Client: This site sets an awkward chemical problem. The target offers a greasy, aromatic-rich surface, helical in part, with charged groups scattered around its edge. A binder has to cover the grease without stranding those charges. The target is a putative colanic acid biosynthesis acetyltransferase from Bacteroides, and the starting binder is a small helical protein of 66 residues.

Target sequence: MGWKRMLLRAFGAKIASTAVVYATARVFQPWLLIMDDYACLADGVDCYNAAPIHIGRNATVSQRAFLCTAGHNIMDPHHHQIDAPIVIEEQAWVCAEAFVIQGVTVGQGAVCAARAVVIKDVEPWTVVGGNPAKFIKERMLINVSGGGGG

Starting binder sequence: MSAEELMEALFARLLAAHRSSGSTYEYLDGAEREAKRAHREGLTEEEIVEVLRRASRLHRRQGFPR

Consultant: Helix 2 of the binder runs over the target's Trp3, Phe11 and Phe28, while helix 3 covers Met6, Leu7, Ala10 and Trp31. One caution: the structures and the verdicts on binding are all computed, and no experiment stands behind them.

Client: Then the first edit. Tyr25 in helix 2 packs on the target's Arg26, Val27, Phe28 and Tyr48 and hydrogen-bonds to Asp46. Glu32 forms a salt bridge with Lys4, and Arg60 in helix 3 lies on Trp31. Could I trouble you to assess whether Tyr25Phe + Glu32Met + Arg60Asn turns this into a better or a worse binder?

Consultant: A worse binder, by prediction, so the starting design remains the incumbent. Phe25 keeps the packing but not the hydrogen bond. Met32 lies on Trp3 and Lys4 without a salt bridge, and Asn60 hardly reaches Trp31. Lost polar contacts may explain the drop, though the three edits can't be separated.

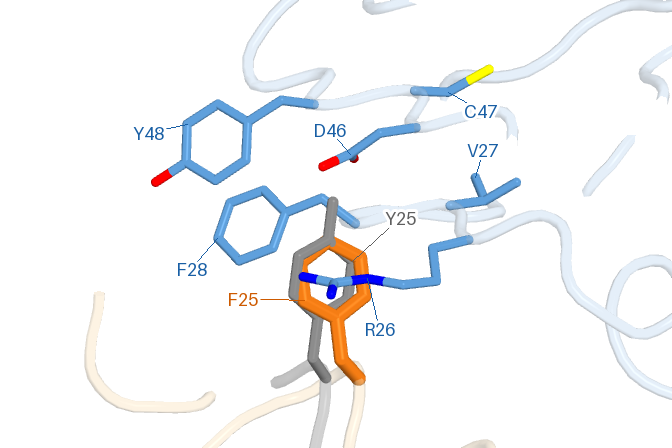
Tyr25Phe beside the target's Arg26, Val27, Phe28, Asp46 and Tyr48, with the old side chain in gray, the new one in orange and the target in blue. The close-ups each come from a single predicted structure, whose polar contacts are dashed; the text follows the consensus of the predictions, so the two can differ.

Client: What happens to binding of the target when the binder carries Lys36Arg + His39Leu + Arg60Gln? Lys36 and His39, both in helix 2, pack on the target's Trp3. His39 also touches Met1, and Arg60 covers Trp31.

Consultant: Binding probably deteriorates, and by a large margin; the incumbent stands. Arg36 and Leu39 still meet Trp3, and Gln60 still meets Trp31. Only the contact with Met1 disappears, which seems too little to account for so large a fall. The contacts leave this one unexplained.

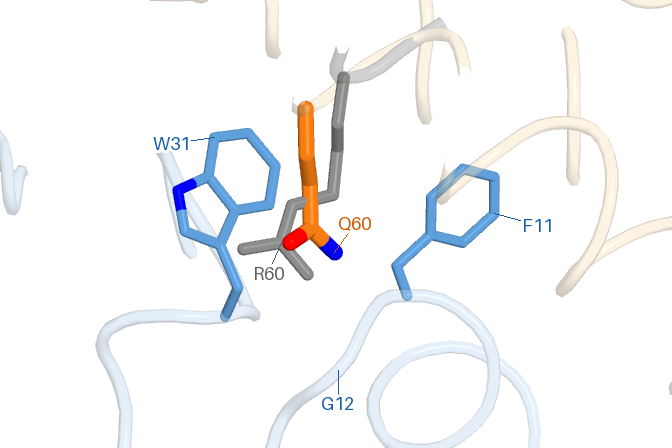
Arg60Gln beside the target's Phe11 and Trp31.

Client: Is the Ala31Lys + Glu32Gln + Ile48Leu variant predicted to be the better binder here? Ala31 packs on the target's Phe11, Glu32 pairs with Lys4, and Ile48 in helix 3 rests on Trp3.

Consultant: No, predicted far worse, and the incumbent is unchanged. The model settles on no trustworthy arrangement of the complex, so there are no new contacts to interpret. One plausible factor is a charged lysine replacing a small residue against Phe11, but the edits came together.

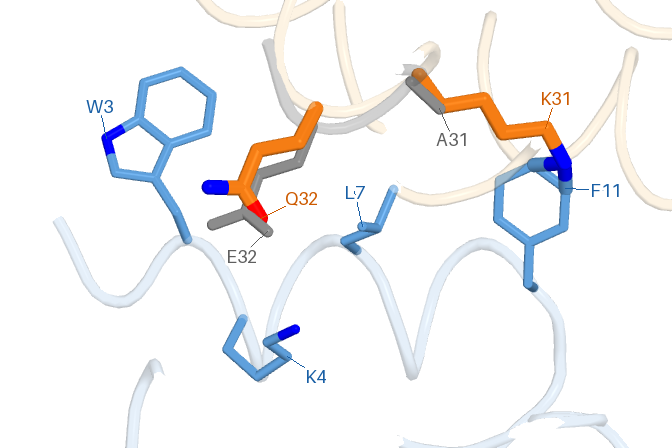
Ala31Lys and Glu32Gln beside the target's Trp3, Lys4, Leu7 and Phe11.

Client: I'd be much obliged if you could tell me whether Tyr27Asn + Ala35Arg + Phe64Trp improves the affinity of this binder for the target. Tyr27 packs on Phe11 and Ala35 on Trp3, both from helix 2. Phe64, in the tail loop, has no lasting contact.

Consultant: No, predicted affinity drops sharply, and the incumbent stays. The binder shifts on the target. Asn27 loses its contact, Arg35 keeps Trp3, and Trp64 gains Phe11, Gly12 and Trp31. Meanwhile Lys36 and His39 come away from Trp3, and Glu32 exchanges its salt bridge with Lys4 for a hydrogen bond to Trp3. The new tryptophan contacts apparently don't repay those losses.

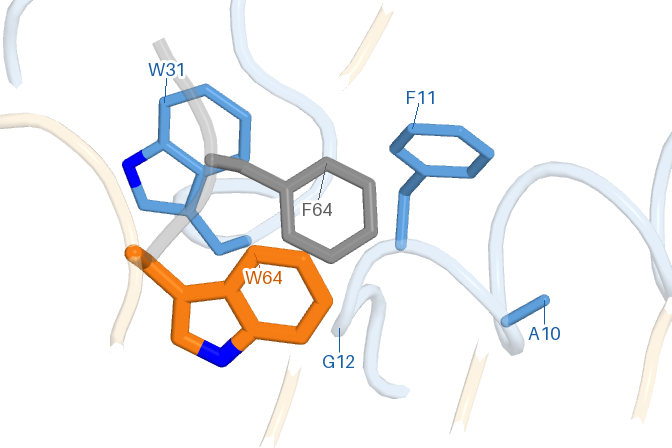
Phe64Trp beside the target's Ala10, Phe11, Gly12 and Trp31, with the old binder laid onto the new pose.

Client: Answer with up, down or flat: how does the His39Phe variant affect binding? His39 touches the target's Met1 and Trp3.

Consultant: Up, by prediction, so Phe39 joins the incumbent. It packs on Trp3, though no longer on Met1, and His59 in helix 3 now reaches Phe11. A likely reason is that phenylalanine is less polar than histidine and so better suited to a tryptophan neighbor.

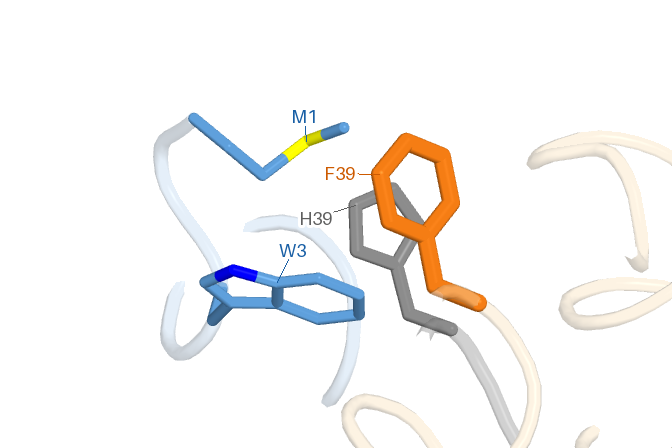
His39Phe beside the target's Met1 and Trp3.

Client: With Phe39 in place, could I trouble you to assess whether Lys36Phe + Arg53Trp + Arg60Leu makes a better or a worse binder? Lys36 packs on the target's Trp3, Arg53 on Ala10 and Arg60 on Trp31.

Consultant: A far worse one, as predicted, and the incumbent is kept. No reliable pose emerges, so the new contacts are unknown. Swapping three positive charges for greasy side chains may cost solubility or fold as well as binding, but nothing here shows which edit matters.

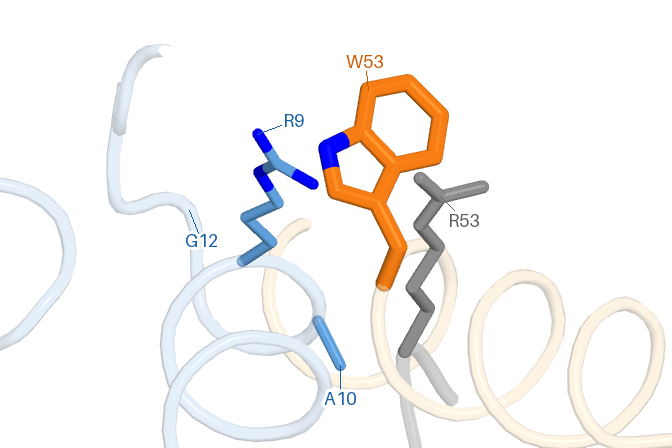
Arg53Trp beside the target's Arg9, Ala10 and Gly12.

Client: What happens to binding when the binder carries Ala35Pro? Ala35 sits within helix 2, against the target's Trp3.

Consultant: Binding probably deteriorates badly, and the incumbent holds. Pro35 still touches Trp3. Asp29 even gains a salt bridge with the target's Arg26, while Leu52 adds Met6 but leaves Phe11. The likely trouble is the helix itself, since proline generally disrupts one from within.

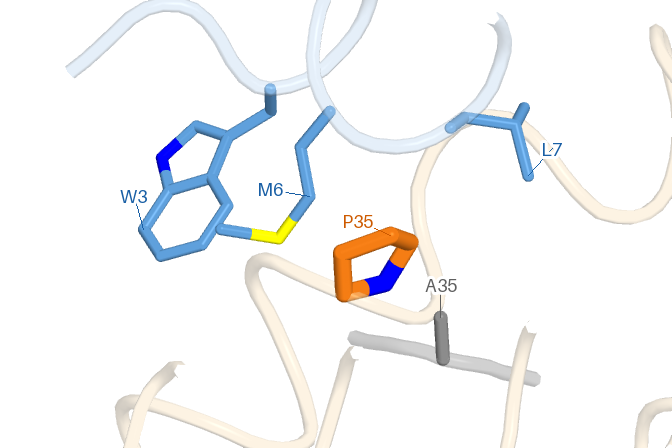
Ala35Pro beside the target's Trp3, Met6 and Leu7.

Client: Is the Leu28Gln variant predicted to be the better binder? Leu28, in helix 2, packs on the target's Phe11 and Pro30.

Consultant: No, predicted comparable, so the incumbent keeps Leu28. Gln28 holds both contacts, and its side chain hydrogen-bonds to the backbone of Val27. Thr24 gains a similar bond to the backbone of Phe28. Against that, Glu32 loses its salt bridge with Lys4 and His59 loses Phe11. The gains and losses may simply offset each other.

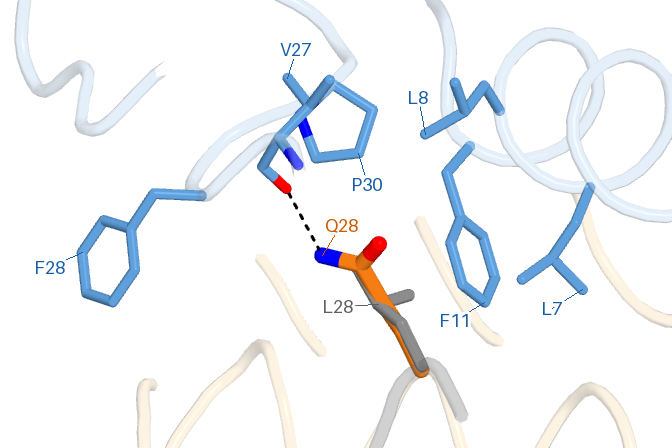
Leu28Gln beside the target's Phe11, Val27, Phe28 and Pro30.

Client: I'd be obliged to learn whether Ser56Arg improves affinity for the target. Ser56 is a small helix 3 residue packed on Phe11.

Consultant: No, predicted affinity drops, and the incumbent remains. Arg56 still packs on Phe11, but His59 loses both Phe11 and Trp31, and Arg60 loses Trp31. Phe64 moves onto those two aromatics instead. A long, charged side chain probably crowds a spot that suits a small one.

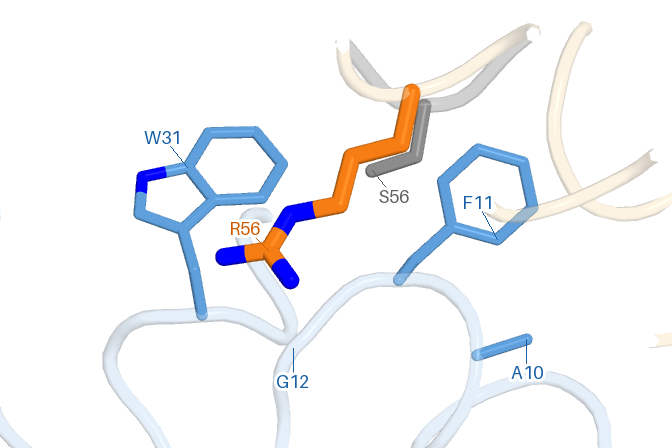
Ser56Arg beside the target's Ala10, Phe11 and Trp31.

Client: Up, down or flat: how does Tyr27His affect binding? Tyr27 packs on the target's Phe11.

Consultant: Down, and steeply, by prediction; the incumbent is unaltered. His27 makes only marginal contact with Phe11. Ala31 now packs there, and Ser56 hydrogen-bonds to the backbone of Ala10, without rescuing the score. Histidine is aromatic too, but smaller and more polar than tyrosine, which may be why it covers Phe11 poorly.

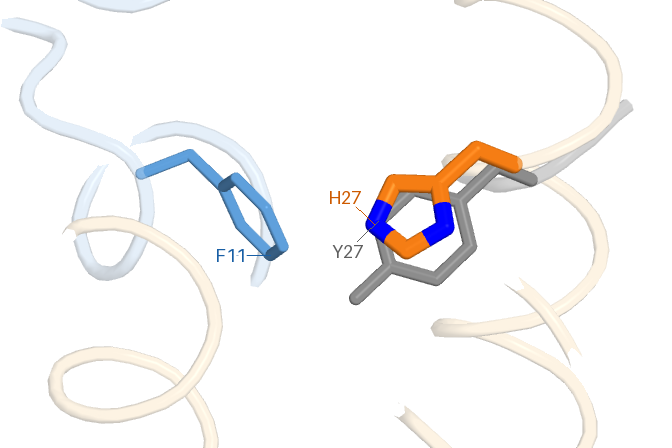
Tyr27His beside the target's Phe11.

Client: Could I trouble you to assess Ala31Trp: a better or a worse binder? In the incumbent, Ala31 only grazes the target's Leu7.

Consultant: A much worse binder, by prediction, so Ala31 stays. Trp31 of the binder does pack on Leu7 and Phe11, and Ser56 bonds to the backbone of Ala10. But Leu28 leaves Pro30, Leu52 leaves Phe11, and His59 leaves the target's own Trp31. The bulk of the new side chain probably pushes its neighbors out of place.

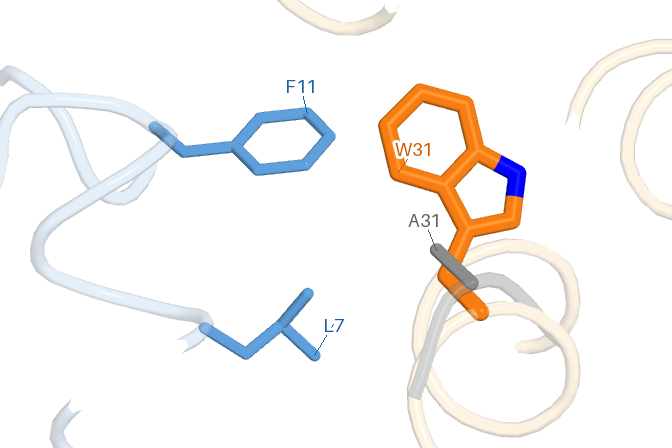
Ala31Trp beside the target's Leu7 and Phe11.

Client: What happens to binding when the binder carries Leu28Gln + Ala31Lys + Glu32Met? Leu28 packs on the target's Phe11 and Pro30, Ala31 brushes Leu7, and Glu32 packs on Trp3 while pairing with Lys4.

Consultant: Binding probably deteriorates greatly, and the incumbent is retained. Again the model commits to no pose, so the contacts can't explain the fall. Leu28Gln alone is predicted neutral, which points toward the other two edits or the combination, without settling between them.

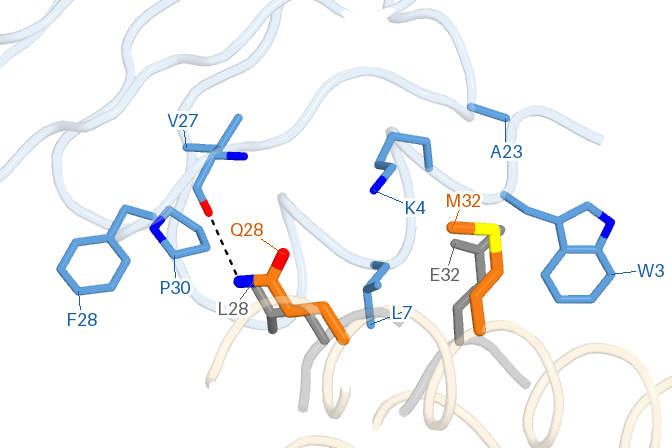
Leu28Gln and Glu32Met beside the target's Trp3, Lys4, Leu7, Phe28 and Pro30.

Client: Is the Tyr25Ala variant predicted to be the better binder? Tyr25 packs on the target's Arg26, Val27, Phe28 and Tyr48, and hydrogen-bonds to Asp46.

Consultant: No, predicted far worse; the incumbent keeps Tyr25. Ala25 touches only Arg26. With a single edit, the loss can be laid at this position: alanine has neither the ring to cover those residues nor a hydroxyl for Asp46.

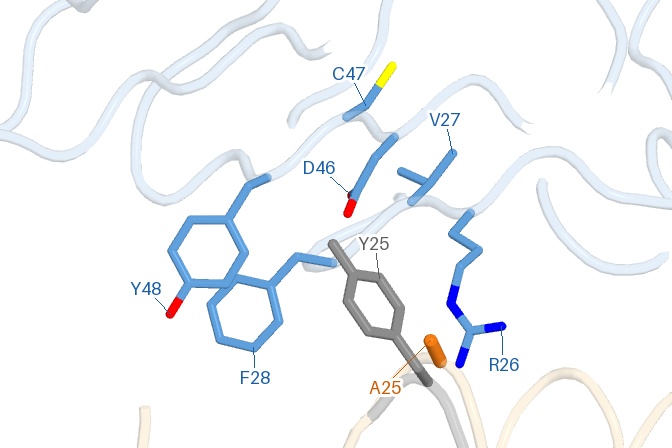
Tyr25Ala beside the target's Arg26, Val27, Phe28, Asp46 and Tyr48.

Client: I'd be much obliged if you could tell me whether Glu32Leu improves affinity. Glu32 packs on the target's Trp3 and holds a salt bridge with Lys4.

Consultant: Yes, predicted affinity improves, and Leu32 enters the incumbent alongside Phe39. It gives up the salt bridge, packs on Trp3 and Leu7, and Phe39 regains Met1. Greasy contact with these neighbors probably outweighs the lost charge pair.

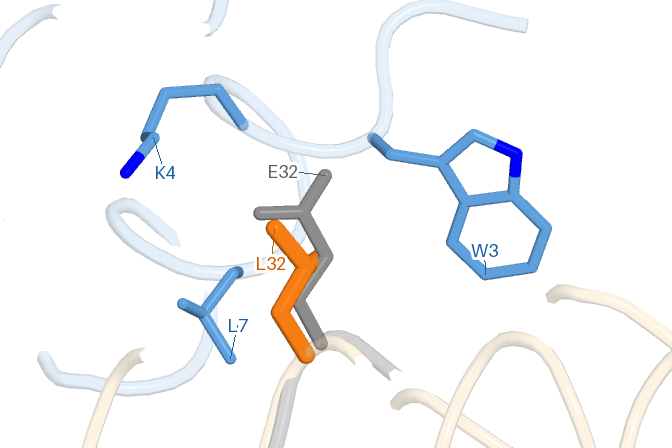
Glu32Leu beside the target's Trp3, Lys4 and Leu7.

Client: Up, down or flat: how does Leu28Gln affect binding in this new setting? Leu28 still packs on the target's Phe11 and Pro30.

Consultant: Flat, by prediction, so Leu28 stays in the incumbent. Gln28 packs on Leu7 and Phe11, and its side chain hydrogen-bonds to the backbone of Val27. Thr24 bonds to the backbone of Phe28. However, Tyr25 stops packing on Asp46, and His59 loses Phe11 and Trp31. New polar contacts may be paying for lost packing.

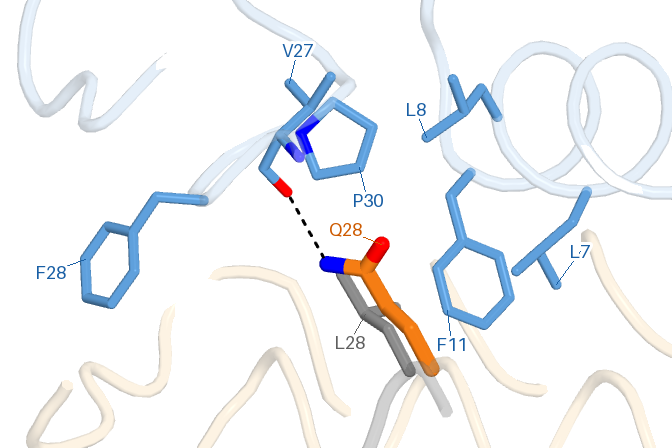
Leu28Gln, in the binder carrying Phe39 and Leu32, beside the target's Leu7, Phe11, Val27 and Pro30.

Client: Could I trouble you to assess Phe39Tyr + His59Trp + Arg60Tyr: better or worse? Phe39 packs on the target's Met1 and Trp3, His59 on Phe11 and Trp31, and Arg60 on Trp31.

Consultant: A worse binder, by prediction, and the incumbent stands. Tyr39 keeps only Trp3. Trp59 covers Phe11, Pro30 and Trp31, but Tyr60 finds no stable contact. Thr24 and Ser56 gain hydrogen bonds to the backbones of Phe28 and Ala10. The lost contacts at 39 and 60 may outweigh these gains, though the edits can't be untangled.

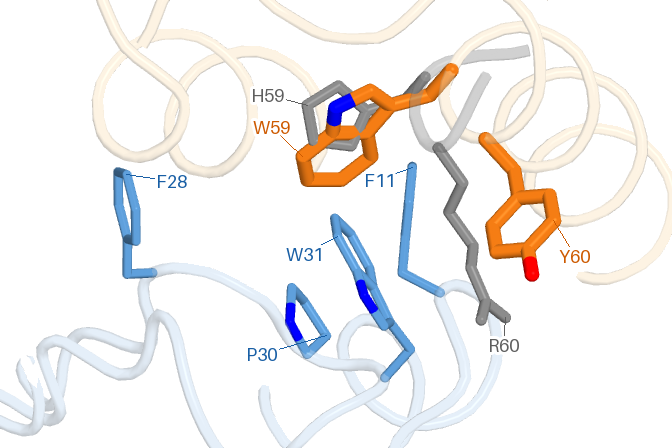
His59Trp and Arg60Tyr beside the target's Phe11, Pro30 and Trp31.

Client: What happens to binding when the binder carries Leu32His? Leu32 packs on the target's Trp3 and Leu7.

Consultant: Binding probably deteriorates severely, so Leu32 remains. His32 touches the same two residues, but Phe39 and Glu45 both lose Met1. Histidine's polarity is a plausible drawback in this greasy setting.

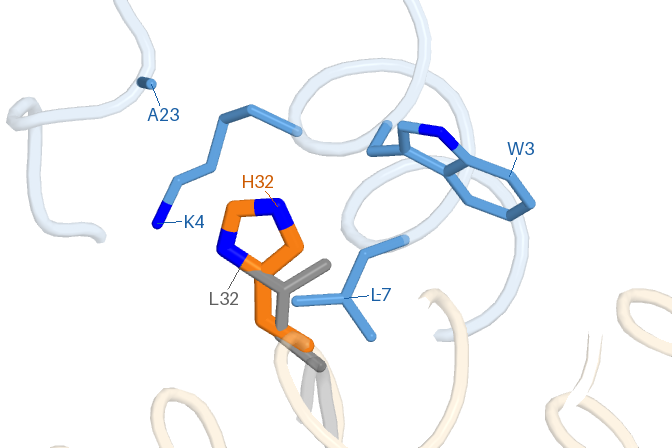
Leu32His beside the target's Trp3, Lys4 and Leu7.

Client: Is the His18Arg + Thr24Ser + Gly63Pro variant predicted to be the better binder? His18 in helix 1 and Gly63 in the tail loop have no steady contact, while Thr24 packs on the target's Phe28.

Consultant: Yes, predicted better, and all three edits enter the incumbent. Ser24 keeps Phe28 and its side chain hydrogen-bonds to that residue's backbone. Pro63 packs on Trp31, Ala31 packs on Phe11, and Arg18 still touches nothing. Tyr25 gives up packing on Asp46. The added contacts at 24 and 63 may help, but no variant separates the three.

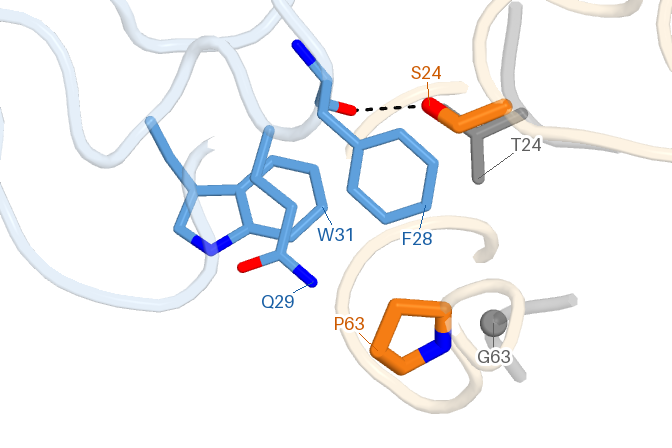
Thr24Ser and Gly63Pro beside the target's Phe28, Gln29 and Trp31.

Client: Which design is the overall best, then?

Consultant: This latest incumbent, carrying His39Phe, Glu32Leu, His18Arg, Thr24Ser and Gly63Pro. It is predicted to bind far better than the starting design.

Final binder sequence: MSAEELMEALFARLLAARRSSGSSYEYLDGALREAKRAFREGLTEEEIVEVLRRASRLHRRQPFPR

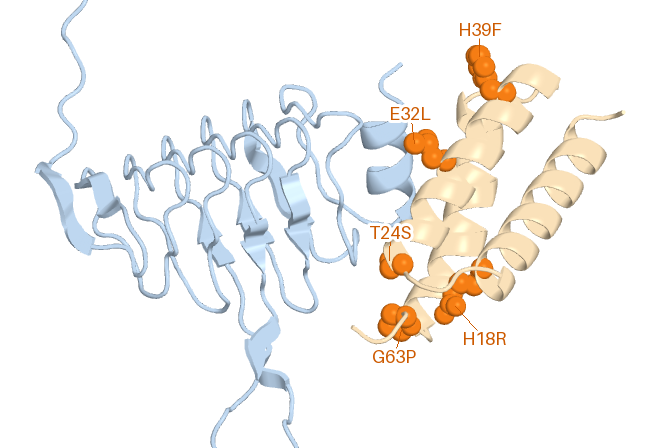
The whole final complex, with the target in pale blue, the binder in pale orange and the side chains that differ from the start as orange spheres.

Client: So what does this target want from a binder?

Consultant: The predictions favor a helix 2 that is greasy where it meets Trp3, Leu7 and Phe11, with a few well-placed polar groups at its start. Position 25 wants tyrosine: alanine alone is very costly, and phenylalanine appears only in a losing combination. Position 27 also favors tyrosine against Phe11, since histidine alone fares badly.

Position 32 favors leucine over glutamate or histidine. Methionine there appears only in losing combinations, so not every greasy side chain is shown to work. Position 39 favors phenylalanine over histidine; leucine and tyrosine are untested alone. Position 28 accepts leucine or glutamine about equally.

Keep position 31 small, because tryptophan there is heavily penalized and lysine appears only in failures. Keep 56 small too, rather than arginine. Avoid proline at 35, within the helix. Arginine at 60 is the safer choice over Trp31, as all four replacements sit in losing combinations, but none is tested by itself.

Serine at 24 and proline at 63 are worth keeping, with their separate shares unknown. The final model also shows Arg66 in a salt bridge with the target's Asp83, a contact no edit tests. Above all, a new contact is no guarantee: several variants gain them and are still predicted to bind worse.